# Reshaping a Nanobody Surface Against the DNA-Binding Protein 7d

## The target surface under the binder

The surface covered here is a small patch of beta strands with one helix at its edge. It mixes charge (Arg32, Asp33, Lys42), a greasy stretch (Val34, Phe43, Leu44), the polar Ser35 and an exposed aromatic, Tyr51; Lys76 sits on the helix. It belongs to DNA-binding protein 7d from Sulfolobus acidocaldarius, a small protein that coats DNA.

Target sequence: MRGSHHHHHHGSVKVKFLLNGEEKEVDTSKIRDVSRQGKNVKFLYNDNGKYGAGNVDEKDAPKELLDMLARAEREKKLN

The binder is a nanobody, a single antibody domain that makes contact mainly through three loops, CDR1 to CDR3. Its residues are numbered sequentially along the chain, not by an antibody scheme.

Starting binder sequence: EVQLVESGGGVVQPGGSLRLSCVASRIVPRLEFVAWYRQTPGNQRDWLATIYSGGNTDYADSVKGRFTVSRDNAKNTVYLQMNSLRPEDTALYYCRDFLNDYWGQGTLVTVSS

Co-folded model of the target and the binder:
């Protein structure tokens, strides 16, 4: 069953990515930092007190992650 | 391919200071998400400090107030300033680049009288 509603509350967005060949998901609320590397959006998340990192192709990134990226890029230019 | 290189380790007396450096092995885009870890024999690597892409930092309680992580964007270098060193800070110190999942080779810090 490929349901249309397996996500959390509408204020919570999941990012799907591969880590060592394994599919992973992380809630954007756990993402601590985001950066662009070429066509990839790289991100750092906190999973129960431990850091993890992921990346997705920019064209596959959900809007909320791209919004986070835009904010991070603006902050880097101001500093 | 990016590789990291730590330097600045050595032997220092308790209460002393050291500054560690972490650089990329070639000219690369700015190091974004960099963390410092340390490891003693037989133990897992312990997280110490992180500097984020925007310059904010986080520290483990065991080093907060004594260690400071910083970045020099012009040199693409990340530093760990270690003050008020204690014998329990003796360890192999590593930096990690989260974007490429690279570790450095480590630099040894020995705090001993």
């Amino acid at each position: 069953m490929r349901g249309s509603h397996h996500h959390h509350h509408h204020g919570s967005v999941k990012v799907k990515f591969l880590l060592n060949g394994e599919e992973k998901e992380v809630d954007t609320s756990k993402i601590r930092d985001v950066s662009r590397q070429g066509k990839n959006v790289k991100f750092l998340y906190n999973d129960n007190g431990k850091y993890g990192a992921g990346n997705v192709d920019e064209k596959d990134a959900p809007k909320e992650l791209l919004d986070m990226l835009a904010r991070a890029e603006r902050e880097k230019k101001l500093n | 391919e990016v590789q990291l290189v730590e330097s600045g380790g050595g032997v220092v007396q308790p209460g002393g200071s050291l500054r560690l450096s972490c650089v990329a092995s070639r000219i690369v885009p700015r190091l974004e998400f960099v963390a410092w870890y340390r490891q003693t024999p037989g133990n897992q690597r312990d997280w110490l400090a992180t500097i984020y892409s925007g310059g904010n930092t986080d520290y483990a309680d065991s080093v907060k107030g004594r260690f400071t992580v910083s970045r020099d964007n012009a040199k693409n270098t990340v530093y760990l300033q270690m003050n008020s060193l204690r014998p329990e800070d003796t360890a192999l110190y590593y930096c990690r680049d989260f974007l490429n999942d690279y570790w450095g080779q480590g630099t040894l810090v020995t705090v001993s009288s």

Every structure and every verdict on binding below is computed, not measured in an experiment.

In the starting model, CDR1 places Glu32 by the target's Ser35 and Lys76, and Phe33 over the greasy stretch. CDR2 brings Thr50, Tyr52, Ser53 and Asp58 to the target's Tyr51, Asp33 and Arg32. CDR3 adds Phe98 and Leu99, near Leu44, Tyr51 and Lys42. Each step below is compared with the reference, the best design so far.

## CDR2 and CDR3 around Tyr51

Step 1 pairs two swaps, Gly54→Gln in CDR2 and Leu99→Val in CDR3. Together they are predicted to weaken binding, so the reference stays. The binder's Gly54 only grazes the target's Asp33 and Asn79, while Leu99 packs against Lys42 and hydrogen-bonds to it through its backbone. The variant's pose is too uncertain to show new contacts. Valine is smaller than leucine and may cover Lys42 less well, but the two swaps cannot be separated.

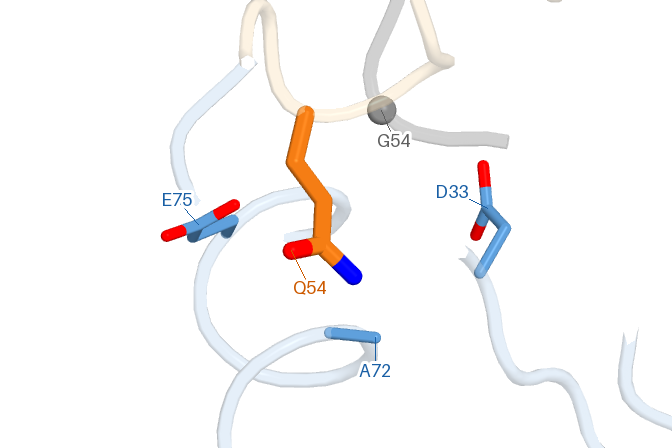
Close-up of Gly54→Gln, with the old side chain in gray, the new one in orange and the target's Asp33, Ala72 and Glu75 in blue. Here and below, any dashes link polar atoms that lie close in one sampled model; the text follows the consensus of the predictions, so the two can differ.

Step 2 changes two CDR2 residues, Thr50→Ser/Tyr52→Trp. The calculation disfavors the pair, and the reference is kept. Both original residues pack on the target's Tyr51 and hydrogen-bond to it, and Tyr52 also reaches Arg32, Asp33 and Leu44. No reliable placement emerges for the new side chains. Tryptophan's extra bulk may fit poorly here, though the smaller serine could share the blame.

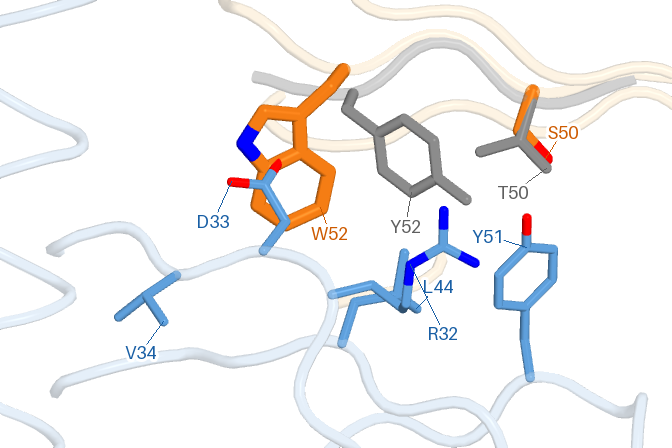
Close-up of Tyr52→Trp and Thr50→Ser laid onto the earlier design's pose, with the target's Arg32, Asp33, Val34, Leu44 and Tyr51.

Step 3 makes a single CDR3 swap, Phe98→Trp. The model rates the variant less likely to bind, so phenylalanine remains. Phe98 packs on Leu44 and Tyr51 of the target, a greasy and aromatic pair. Tryptophan is also aromatic, so the likelier problem is its size, but the model does not settle on a pose that would confirm this.

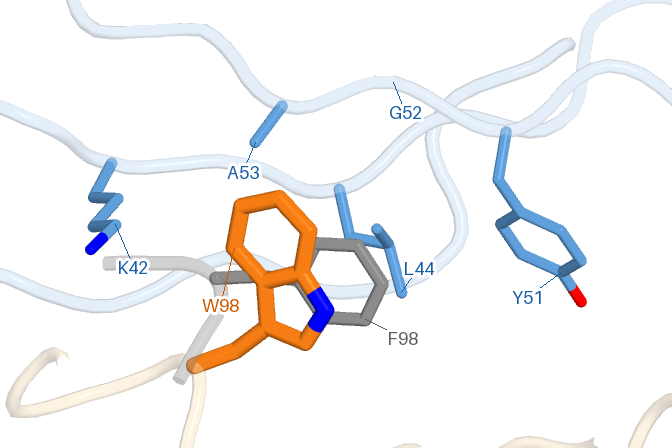
Close-up of Phe98→Trp, with the target's Lys42, Leu44, Tyr51, Gly52 and Ala53.

## The charged edge and the Asp33 contact

Step 4 is Glu32→Asn in CDR1. Predicted affinity is lower, and the reference does not change. Glu32 forms a salt bridge with the target's Lys76 and both packs on and hydrogen-bonds to Ser35. Asparagine is polar but uncharged, so the likely cost is the attraction to lysine. The variant's own contacts remain unresolved.

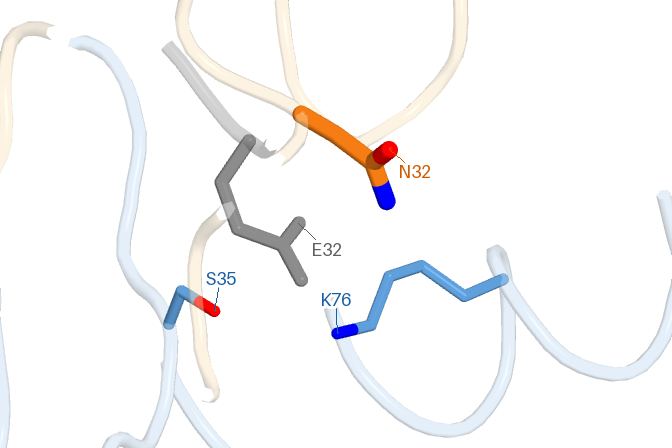
Close-up of Glu32→Asn laid onto the earlier design's pose, with the target's Ser35 and Lys76.

Step 5 joins Ser53→Lys in CDR2 to Phe98→Ile in CDR3. The pair is predicted to be deleterious and is dropped. Ser53 hydrogen-bonds to the target's Asp33 through both its backbone and its side chain. Lysine's positive charge might be expected to suit Asp33, yet any such gain does not carry the design. Isoleucine also gives up the aromatic ring facing Tyr51, and nothing here shows which swap matters more.

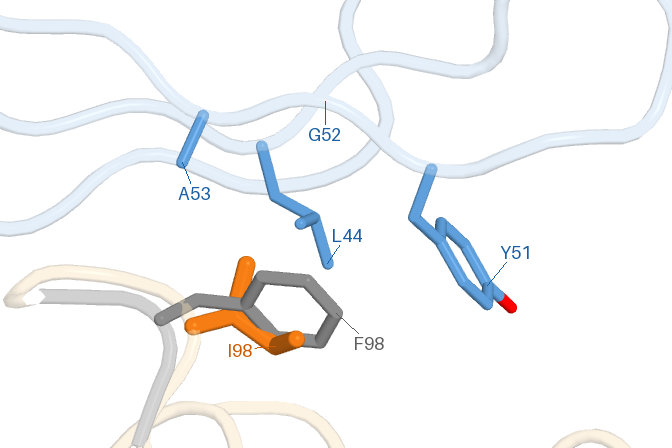
Close-up of Phe98→Ile laid onto the earlier design's pose, with the target's Leu44, Tyr51, Gly52 and Ala53.

Step 6 tests Ser53→Tyr alone. This variant is predicted to bind more weakly than the reference, which keeps its serine. The same hydrogen bonds to Asp33 are at stake. Tyrosine also carries a hydroxyl, so its much greater size is the more plausible difficulty, although its pose is not dependable.

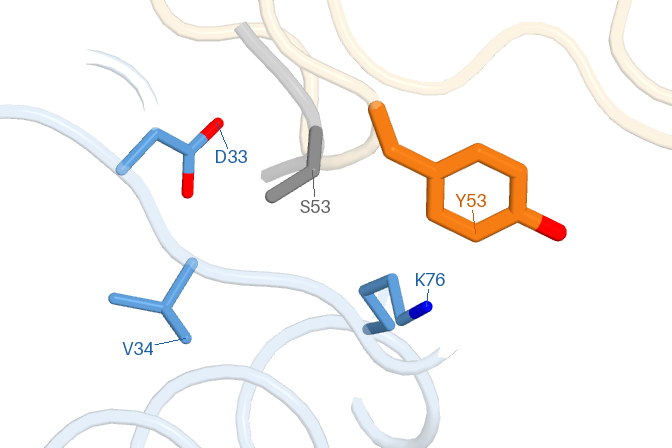
Close-up of Ser53→Tyr laid onto the earlier design's pose, with the target's Asp33, Val34 and Lys76.

Step 7 tries a gentler change at the same place, Ser53→Asn. It too is disfavored by the calculation, and serine stays. Asparagine can hydrogen-bond and is only modestly larger, which suggests that space beside Asp33 is limited. With no trustworthy pose for the variant, that remains an inference.

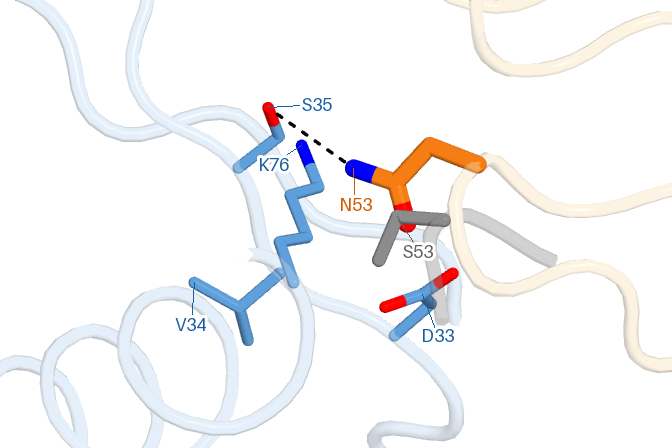
Close-up of Ser53→Asn, with the target's Asp33, Val34, Ser35 and Lys76.

## The CDR1 aromatic over the strands

Step 8 combines Phe33→Leu in CDR1 with Ser53→Glu in CDR2. The double variant is less likely to bind, by the model, and is not carried forward. Phe33 packs across the target's Asp33, Val34, Ser35, Phe43 and Leu44. Leucine is greasy but has no flat ring, while glutamate brings a negative charge towards the negative Asp33. Either could hurt; the step does not divide the effect, and the new contacts are unclear.

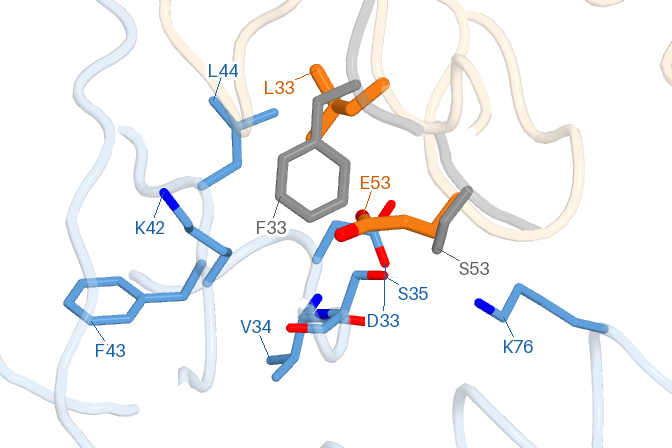
Close-up of Phe33→Leu and Ser53→Glu laid onto the earlier design's pose, with the target's Asp33, Val34, Ser35, Lys42, Phe43, Leu44 and Lys76.

Step 9 is another pair, Phe33→His/Thr50→Ile. It is predicted to weaken binding, leaving the reference as it was. Histidine is smaller and more polar than phenylalanine, a doubtful match for Val34, Phe43 and Leu44. Isoleucine cannot make the side-chain hydrogen bond that Thr50 offers Tyr51. The pose is unsettled, and the shares of the two swaps are unknown.

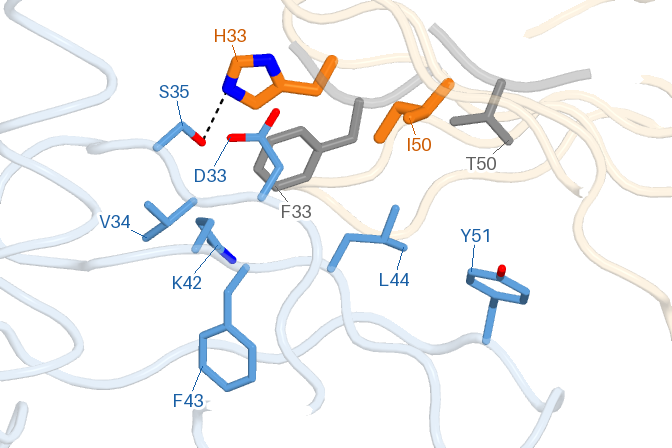
Close-up of Phe33→His and Thr50→Ile, with the target's Asp33, Val34, Ser35, Lys42, Phe43, Leu44 and Tyr51.

Step 10 is Phe33→Trp by itself. It is predicted to strengthen binding, and Trp33 joins the reference. The modelled tryptophan keeps all of phenylalanine's packing, extends it to the target's Lys42 and adds a hydrogen bond to Asp33. A larger aromatic with one polar group plausibly suits a greasy strip bordered by charge.

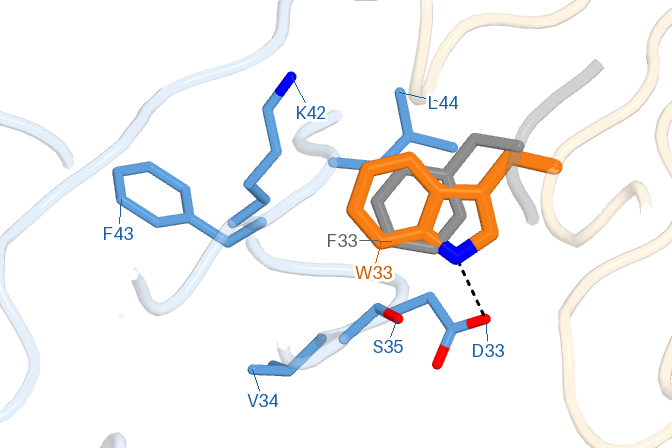
Close-up of Phe33→Trp, with the target's Asp33, Val34, Ser35, Lys42, Phe43 and Leu44.

## Thr50, Trp33 and their neighbors

Step 11 trims CDR2 with Thr50→Ala. The predicted loss of affinity is large, so threonine is retained. Thr50 packs on the target's Tyr51 and hydrogen-bonds to it. Alanine is smaller and has no hydroxyl, so it probably gives Tyr51 less to hold, though the variant's actual contacts are not established.

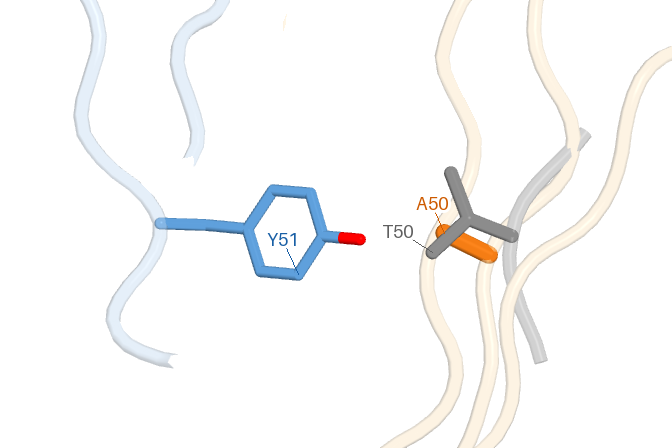
Close-up of Thr50→Ala, with the target's Tyr51.

Step 12 returns to CDR1 with Trp33→Tyr. The calculation strongly disfavors it, and Trp33 stays in the reference. Tyrosine is aromatic and can hydrogen-bond, so those traits alone do not seem to be enough. Its smaller ring system may cover the strands less fully, but without a firm pose the size of the drop is not explained.

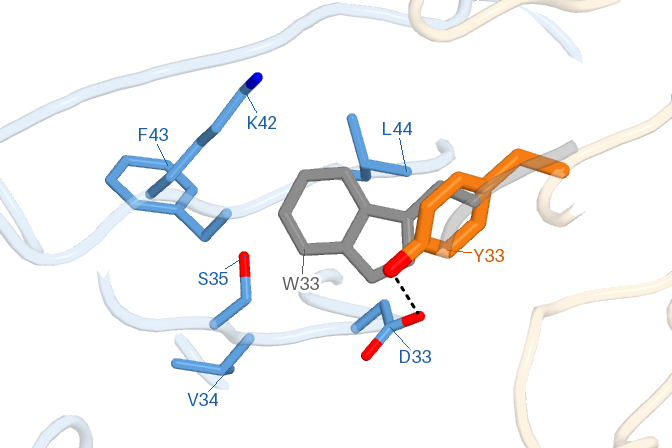
Close-up of Trp33→Tyr, with the target's Asp33, Val34, Ser35, Lys42, Phe43 and Leu44.

Step 13 couples Thr50→Tyr in CDR2 with Leu99→Gln in CDR3. Predicted affinity is far lower, and neither swap is kept. Tyrosine is much bulkier than the threonine beside Tyr51, and glutamine replaces a greasy side chain packed on Lys42 with a polar one. Both are plausible faults, but they are tested only together and the pose is indistinct.

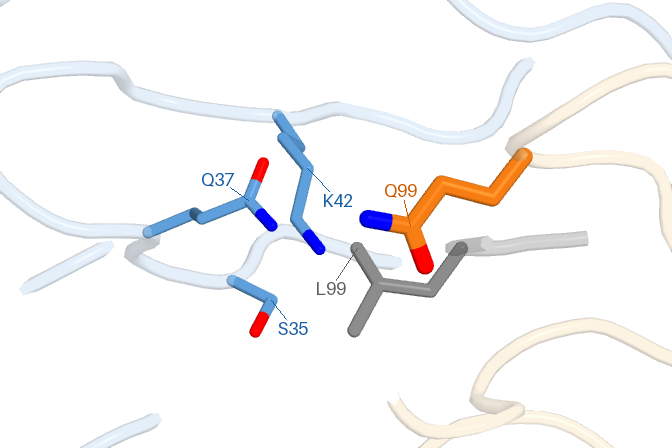
Close-up of Leu99→Gln, with the target's Ser35, Gln37 and Lys42.

Step 14 sets Trp33→Phe beside Asn56→Asp. The pair is predicted to be deleterious, and the reference holds. Phe33 keeps the packing of Trp33 but loses the hydrogen bond to the target's Asp33, a likely part of the cost. Position 56 has no steady target contact with either residue, so its share is unclear. Elsewhere, Thr50 gives up its hydrogen bond to Tyr51 while Asp58 gains one, and Phe98 spreads onto Gly52 and Ala53.

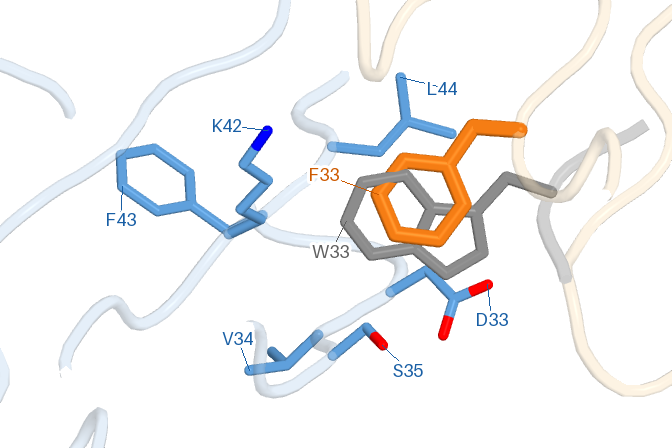
Close-up of Trp33→Phe, with the target's Asp33, Val34, Ser35, Lys42, Phe43 and Leu44.

## Position 52 and the tip of CDR3

Step 15 is Tyr52→Asn in CDR2. It is favored by the calculation, and Asn52 enters the reference. Tyr52 had packed on the target's Arg32, Asp33, Leu44 and Tyr51 and hydrogen-bonded to Arg32 and Tyr51. The smaller Asn52 packs only on Asp33 and hydrogen-bonds to the backbone of Arg32. Thr50 loses its hydrogen bond to Tyr51, but the binder's Asp58 now packs on Tyr51 and hydrogen-bonds to it and to Asn46. These polar contacts may repay the lost packing.

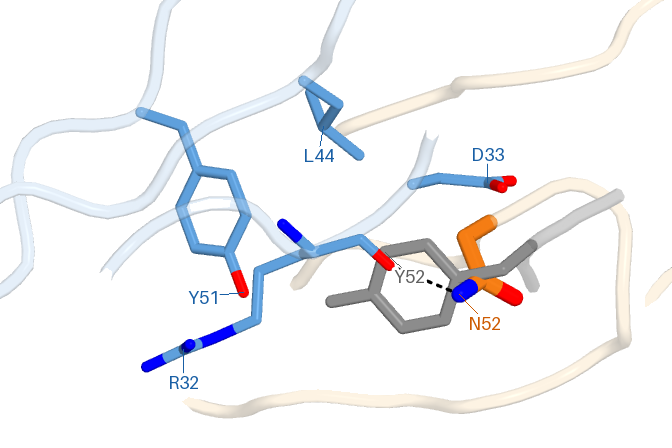
Close-up of Tyr52→Asn, with the target's Arg32, Asp33, Leu44 and Tyr51.

Step 16 changes neighbors in CDR3, Phe98→Leu/Leu99→Phe. The pair is predicted to be beneficial, and both swaps are adopted. Leu98 still packs on Leu44 and Tyr51, while Phe99 covers the target's Lys42, Ala53 and Asn55, giving up the backbone hydrogen bond to Lys42. Glu32 moves its salt bridge from Lys76 to Lys42, and Trp33 trades Ser35 for Ala53. The wider reach of Phe99 may help, but the swaps are not tested apart.

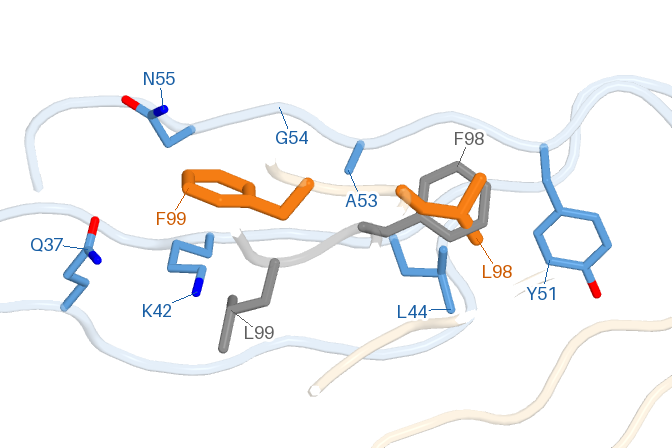
Close-up of Phe98→Leu and Leu99→Phe, with the target's Gln37, Lys42, Leu44, Tyr51, Ala53, Gly54 and Asn55.

The best design overall is therefore the one from step 16, carrying Trp33, Asn52, Leu98 and Phe99. Its predicted affinity is far higher than that of the starting binder.

Final binder sequence: EVQLVESGGGVVQPGGSLRLSCVASRIVPRLEWVAWYRQTPGNQRDWLATINSGGNTDYADSVKGRFTVSRDNAKNTVYLQMNSLRPEDTALYYCRDLFNDYWGQGTLVTVSS

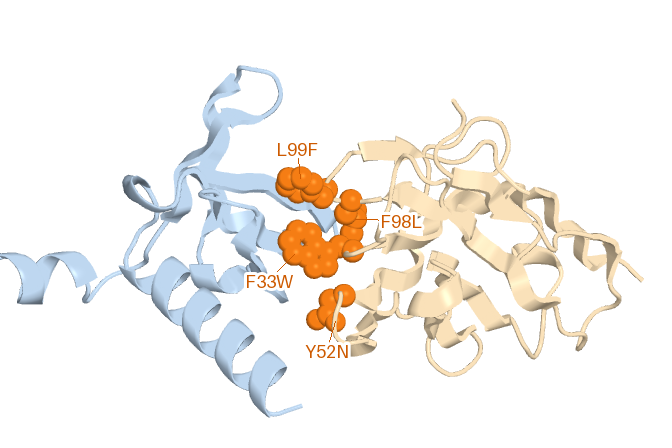
The whole final complex, with the target in pale blue, the binder in pale orange and the side chains that differ from the start as orange spheres.

## What this target wants from a binder

The predictions favor a large aromatic at binder position 33, lying across the target's strands. Tryptophan beats phenylalanine when tested alone, and tyrosine falls well short of it, so ring size and a polar group seem to matter together. Leucine and histidine fare poorly too, though only in pairs.

At position 53 they favor a small serine against the target's Asp33. Every replacement tried is larger and ranks lower, including lysine, whose charge should have suited. Position 32 favors a negative charge, which can pair with either Lys76 or Lys42.

Around the target's Tyr51, threonine at position 50 is best left alone. Its hydrogen bond appears dispensable, since the final model lacks it, but its packing remains. Position 52 favors a compact polar asparagine over tyrosine, with Asp58 supplying hydrogen bonds nearby.

In CDR3, the predictions favor leucine at 98 with phenylalanine at 99, as a pair. Tryptophan at 98 is disfavored; the evidence against isoleucine there, and against valine or glutamine at 99, comes from combined swaps and is weaker. Arg30, close to the like-charged Lys76, and Trp47, packed on Tyr51, are never varied, so their worth remains open.